# Reshaping a nanobody against ribonuclease H

The starting design is a 122-residue nanobody that rests all three of its CDR loops, and a little of its framework, against ribonuclease H. In what follows, every structure and every effect on binding is computed, and none has been measured.

Target: MYQKIKIFTDGSCLGNPGPGGYGVILYYKKYIKEFSAGYKLTTNNRMELMAAIVALEAIKKPCKIIINTDSLYVIQGLTQWIHNWKQNDWKSIKNKSIKNIDLWQRLDIAITPHILRYKWLKGHSGHPENDRCNKLAQIAANNPKYDDILCIKNHII

Starting design: QVQLVESGGGLVQAGGSLRLSCAASGRTSSIYSMGWFRQAPGKERDIVAAINTSSGGAYYADSVKGRFTISRDNAKNTVYLQMNSLKPEDTAVYYCNAKSWTGDGIGTELSWGQGTQVTVSS

Residues are numbered sequentially along each chain, with no antibody numbering scheme. The binder's CDR1 and CDR2 lie along the target helix bearing D108, I109, I111 and T112, and also reach the target's H83, K86 and W90. CDR3 forms backbone hydrogen bonds with the target strand running from I115 to Y118, while the framework touches the target's M1, Y2 and P62.

Each trial mutates the current lead, the best design so far, and is compared with it.

## Trial 1: Y to R at position 32

The short version for this CDR1 mutation: likely worse binding. The binder's Y32 packs against the target's I111 and hydrogen bonds to the backbone of H114. Arginine may be a poor substitute for a flat ring beside a nonpolar residue, but the variant cannot be placed reliably on the target, so its contacts are unknown.

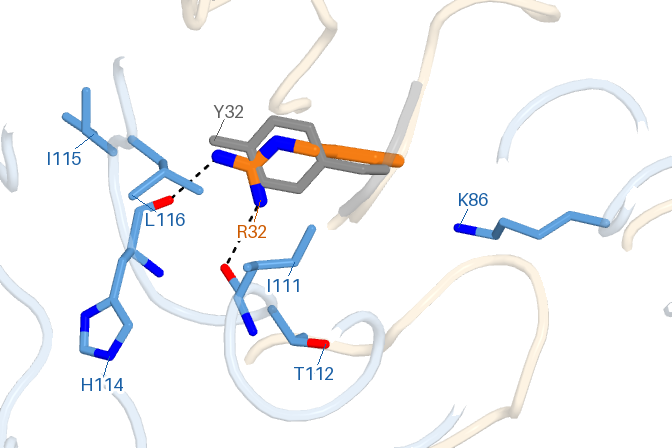
Y to R at binder position 32, with the old side chain in gray, the new one in orange and target residues, including I111 and H114, in blue. Throughout, dashed lines are the polar contacts of just the one model drawn; the description keeps to bonds found in a majority of the models.

## Trial 2: Y to E at position 32, S to R at position 54, W to F at position 101

In the predictions, this combination seems to diminish affinity sharply. Besides Y32, it replaces the binder's S54, which meets the target's K86 and W90, and its W101, which sits among the target's L78, H83, I111, L116 and Y118. Removing one ring and shrinking another could cost considerable packing. The modelled complex is too uncertain to check this, and no single mutation can be blamed.

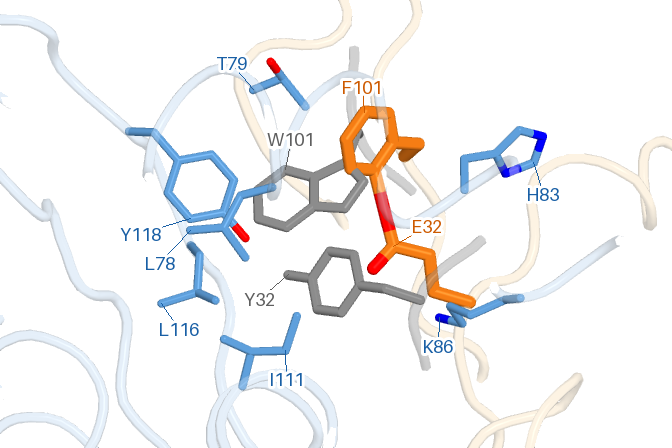
The binder's W to F at position 101 and Y to E at position 32, near the target's L78, H83, I111 and Y118.

## Trial 3: I to L at position 106

Carrying this CDR3 mutation, the binder is predicted to bind far better, and it becomes the current lead. Its I106 contributed only backbone hydrogen bonding with the target's Y118. Leucine keeps that and packs against the target's I75, T79 and Y118, although the binder's K99 loses touch with the target's I115.

The two side chains are isomers, so the difference probably lies in shape. Leucine branches one carbon farther from the backbone, which may let it reach from the strand to the neighboring helix.

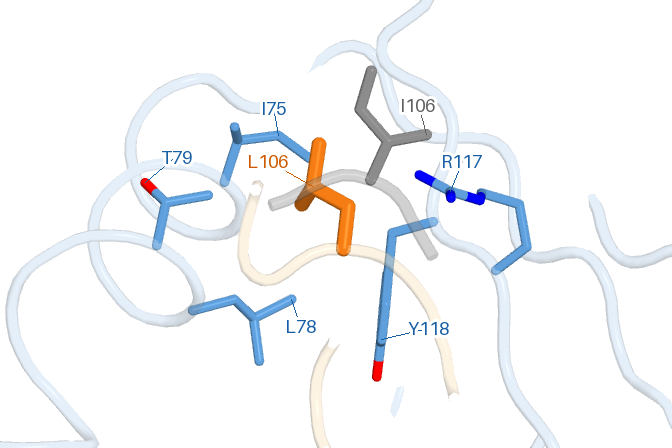
I to L at binder position 106, beside the target's I75, T79 and Y118.

## Trial 4: W to L at position 101

Predicted affinity for this variant goes down. In the current lead, the binder's W101 packs against the target's I111, L116 and Y118, whereas leucine holds no lasting contact. The binder's S29 picks up the target's Q87, without making up the loss. Being hydrophobic is apparently not enough here: spanning these residues seems to take a broad ring.

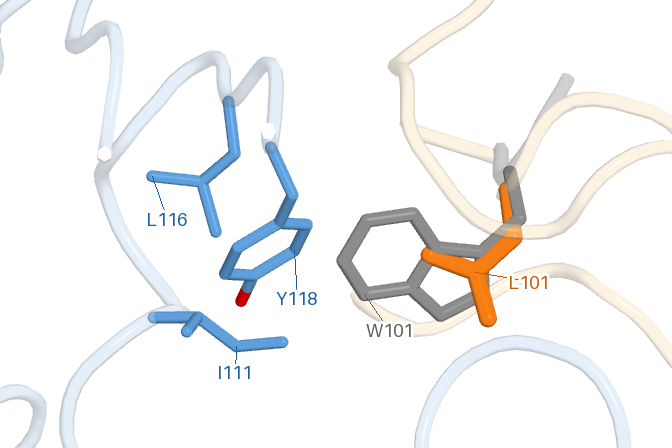
W to L at binder position 101, with the target's I111, L116 and Y118.

## Trial 5: Y to F at position 32, I to N at position 51, S to W at position 55

Together, these mutations are expected to weaken the complex greatly. Phenylalanine lacks the hydroxyl of the binder's Y32, a possible partner for the target's H114 backbone. Asparagine makes position 51 polar where isoleucine only grazed the target's T112, and tryptophan adds bulk where serine already lay against the target's I109. Any of these could matter, and no trustworthy placement emerges to distinguish them.

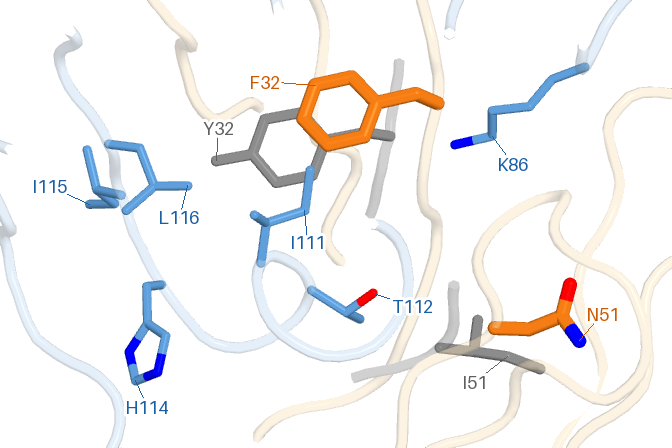
The binder's Y to F at position 32 and I to N at position 51, near the target's I111, T112 and H114.

## Trial 6: L to E at position 110

This variant against the current lead: about equivalent in predicted binding, so it is not kept. Glutamate retains leucine's packing on the target's I115, and adds packing and a hydrogen bond with the target's Y2. The binder's K99 also gains contacts with the target's Y2, P113 and I115.

Meanwhile, the binder's W101 slips off the target's L116, and its T108 off the target's I115. The gains and losses may simply cancel.

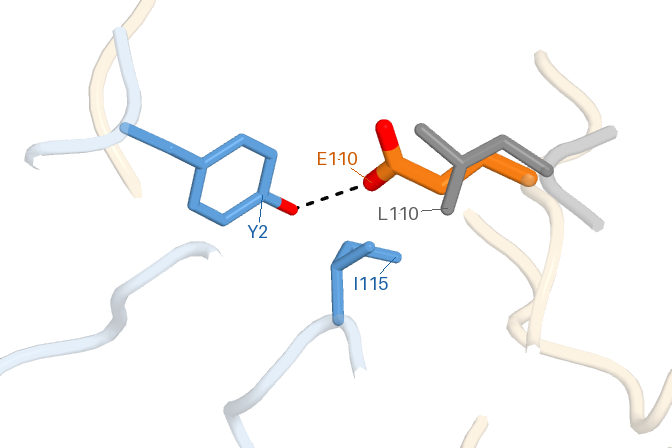
L to E at binder position 110, next to the target's Y2 and I115.

## Trial 7: T to S at position 102

The short version for this mutation: likely no change, and the current lead stays. Threonine and serine both only brush the target's R117, so the deleted methyl group probably did little at the interface.

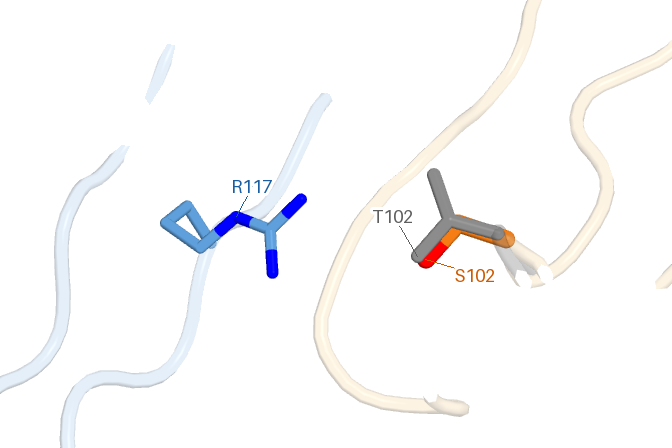
T to S at binder position 102, near the target's R117.

## Trial 8: S to W at position 54, G to A at position 107, L to E at position 110

This set seems to enhance predicted affinity, and all three mutations are carried forward. At position 54, serine's contacts with the target's K86 and W90 give way to tryptophan packing on W90, Q105 and I109 and hydrogen bonding to D89. Alanine at 107 rests on the target's R117, which glycine hardly reached. Glutamate at 110 again engages the target's Y2, as does the binder's K99.

Elsewhere, the binder's Y32 adds packing on the target's T112, while its L106 and T108 lose packing on the target's Y118 and I115, respectively. The added surface may help, but this trial cannot assign the credit.

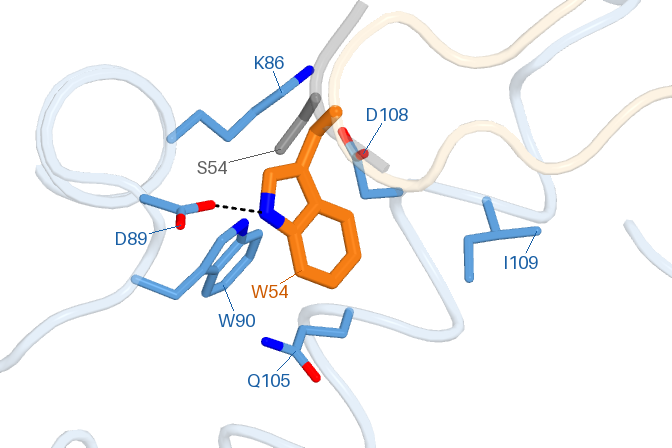
S to W at binder position 54, among the target's D89, W90, Q105 and I109.

## Trial 9: W to S at position 54

With this reversion, the binder is essentially unchanged in predicted binding, so the current lead keeps its tryptophan. Serine gives up the target's D89, Q105 and I109, but recovers its packing on K86 and its hydrogen bond to W90.

The large ring is therefore not needed for the previous gain. Since glutamate at 110 was neutral alone, alanine at 107 or a combined effect may be responsible, though the alanine has not been tested by itself.

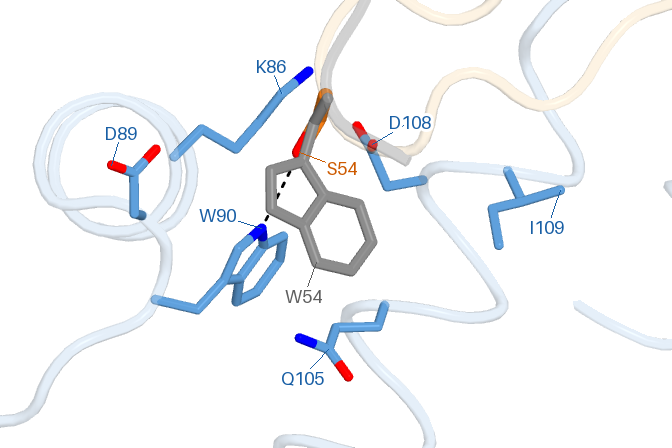
W to S at binder position 54, with the target's K86, D89 and W90.

## Trial 10: A to M at position 107

Predicted affinity for the methionine variant stays about the same, and alanine remains. Both side chains pack on the target's R117, and the binder's L106 regains contact with the target's Y118. There appears to be room for a longer side chain, but little reward for it.

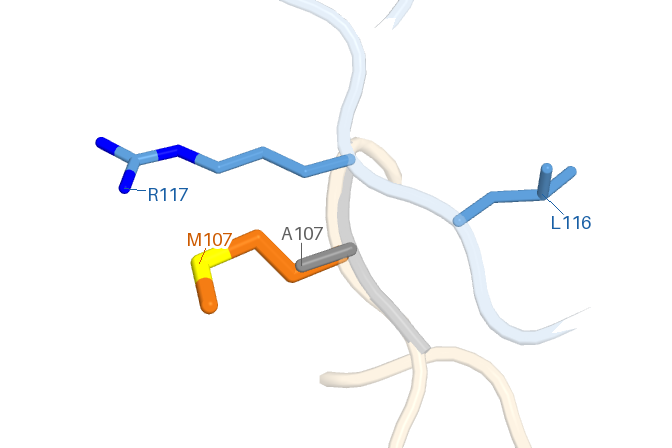
A to M at binder position 107, beside the target's L116 and R117.

## Trial 11: S to D at position 29

This mutation is expected to leave the complex about as strong as before, and it is not adopted. Like serine, aspartate only skims the target's Q87, suggesting that the new charge sits too far toward the rim to matter.

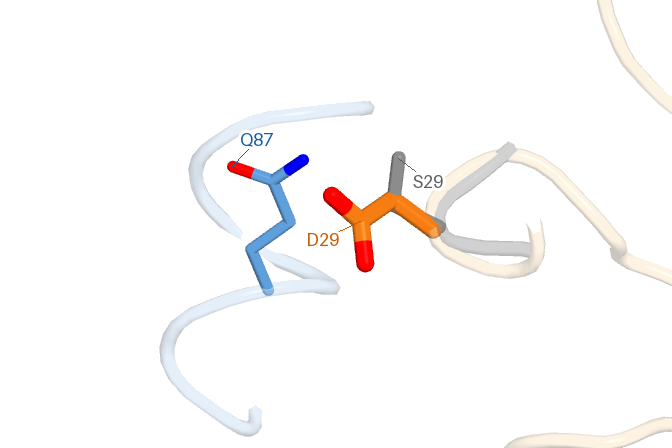
S to D at binder position 29, near the target's Q87.

## Trial 12: Y to R at position 32

This mutation, now against the updated lead: weaker in predicted binding. Arginine hydrogen bonds to the backbone of the target's I111 and H114, but loses tyrosine's packing on I111 and T112. The binder's W101 also leaves the target's Y118, and its W54 trades the target's D89 for K86, while its T108 regains the target's I115. Hydrogen bonds alone seem unable to replace the ring.

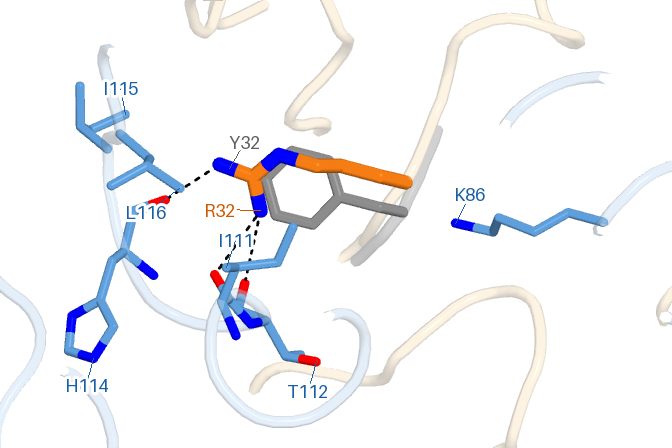
Y to R at binder position 32, with the target's I111, T112 and H114.

## Trial 13: S to D at position 29, W to Y at position 54, W to H at position 101

The short version for this trio: likely worse binding. Aspartate at 29 now contacts the target's H83. Tyrosine at 54 leaves the target's Q105 and I109, but packs on K86 and W90 and hydrogen bonds to D89 and W90.

Histidine at 101 scarcely reaches the target's L78, I111 and Y118, where tryptophan packed, and the binder's L106 comes away from the target's I75 and T79. The smaller, more polar ring is a plausible culprit, given the earlier result with leucine, but its effect is not isolated.

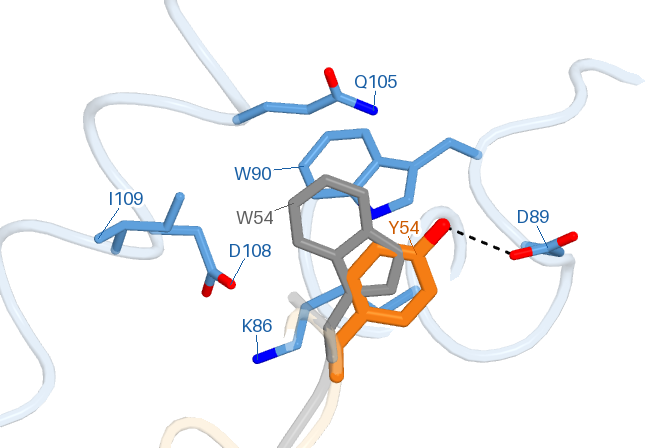
W to Y at binder position 54, near the target's K86, D89 and W90.

## Trial 14: L to R at position 106

Arginine here seems to diminish predicted affinity severely. Backbone hydrogen bonding with the target's Y118 survives, but packing on I75 and T79 disappears, and a new contact between the binder's W54 and the target's K86 does not compensate. A long, charged side chain probably fits badly on this largely nonpolar patch.

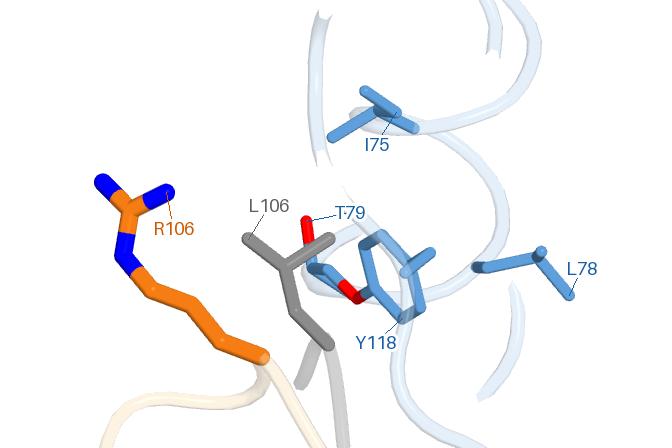
L to R at binder position 106, facing the target's I75, T79 and Y118.

## Trial 15: L to A at position 106

Carrying alanine here, the binder is impaired in predicted binding, though less than with arginine. Alanine keeps the backbone link and packs on the target's Y118, but falls short of I75 and T79. The binder's W54 also loses its hydrogen bond to the target's D89, while its S29 gains one to the target's H83. Isoleucine, arginine and alanine all miss the helix contacts, which supports those as the source of leucine's advantage.

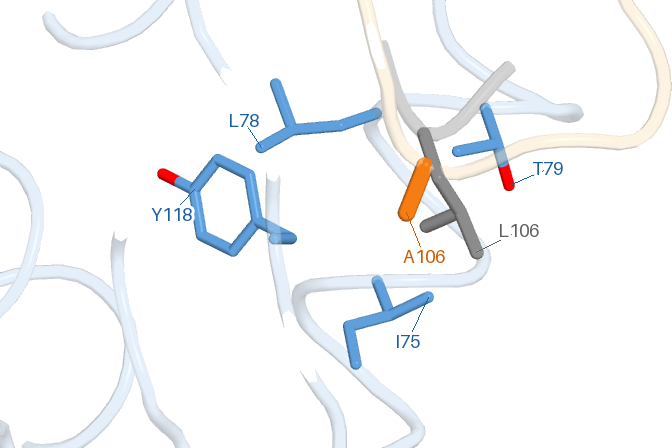
L to A at binder position 106, with the target's I75, T79 and Y118.

## Trial 16: S to K at position 29, I to V at position 51, D to E at position 104

Predicted affinity for this variant holds roughly level, and the current lead is retained. Lysine at 29 packs on the target's Q87, which serine only skimmed. Positions 51 and 104 remain at the fringe of the target's T112 and T79, respectively. These peripheral changes seem to be tolerated, at least together.

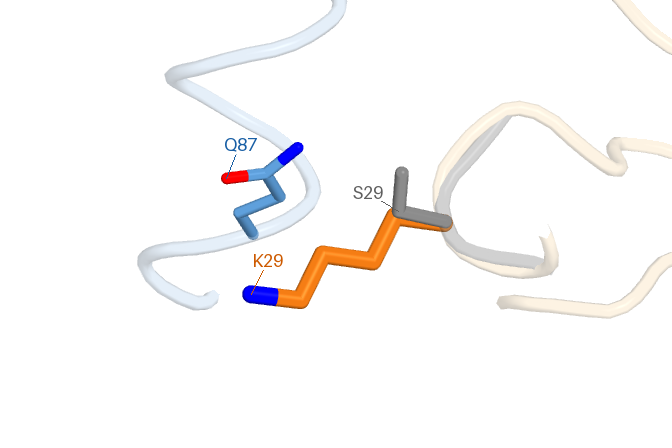
S to K at binder position 29, beside the target's Q87.

## Trial 17: Y to T at position 32

This mutation is expected to weaken the complex substantially. Threonine loses tyrosine's packing on the target's I111 and T112 and its hydrogen bond to the H114 backbone, leaving only a glancing contact with K86. The binder's W101 and W54 also lose the target's Y118 and D89, respectively. Threonine has a hydroxyl but lacks the reach, and it may fare worse than arginine because it replaces neither of tyrosine's roles.

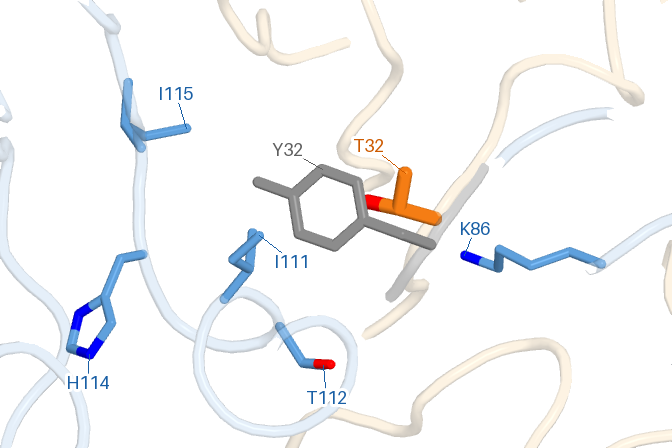
Y to T at binder position 32, near the target's K86, I111, T112 and H114.

## Trial 18: G to W at position 57

This CDR2 mutation against the current lead: stronger in predicted binding, and it is kept. Glycine made no stable contact, whereas tryptophan packs on the target's I109 and T112, plausibly covering helix surface that had been left partly exposed. The binder's R45 also gains backbone hydrogen bonding with the target's M1, and its L106 packs on the target's Y118 again.

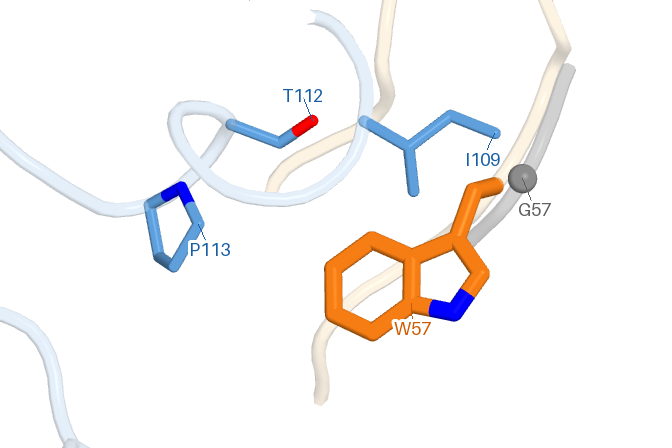
G to W at binder position 57, with the target's I109, T112 and P113.

## The final design

The best design overall carries S to W at position 54, G to W at 57, I to L at 106, G to A at 107 and L to E at 110. It is predicted to bind far better than the starting design, with a confidently modelled interface.

Final design: QVQLVESGGGLVQAGGSLRLSCAASGRTSSIYSMGWFRQAPGKERDIVAAINTWSGWAYYADSVKGRFTISRDNAKNTVYLQMNSLKPEDTAVYYCNAKSWTGDGLATEESWGQGTQVTVSS

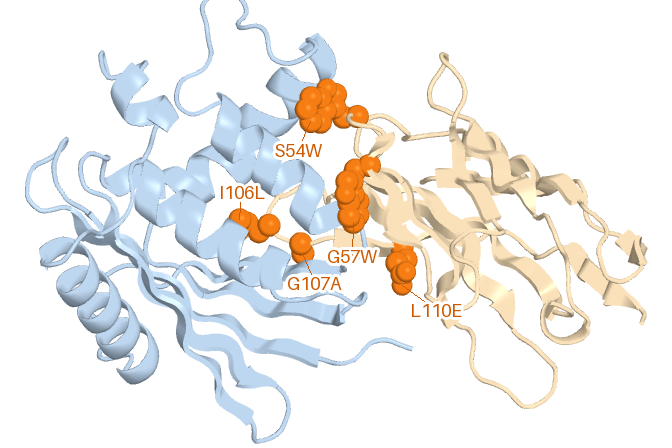
The whole final complex, with the target in pale blue, the binder in pale orange and the side chains that differ from the start as orange spheres.

## What this target wants from a binder

The predictions favor well-fitted packing around a CDR3 whose backbone, at positions 106 and 108, hydrogen bonds to the target's strand. Binder position 106 does best with leucine, reaching the target's I75 and T79. Position 101 favors tryptophan's broad ring against the target's L78, I111 and Y118. Position 32 favors tyrosine, which both packs on the target's I111 and T112 and hydrogen bonds to the H114 backbone. At position 57, tryptophan adds useful coverage of the target's I109 and T112.

Other binder positions look more forgiving. Serine or tryptophan serves at 54, alanine or methionine at 107, and leucine or glutamate at 110, although the last two positions may share in a combined gain. The changes tried at 29 and 102 offer little.

The predictions argue against shrinking the side chains at binder positions 32, 101 and 106, putting arginine at 32 or 106, or treating isoleucine as interchangeable with leucine at 106. At those positions, hydrogen bonds do not appear to make up for lost packing.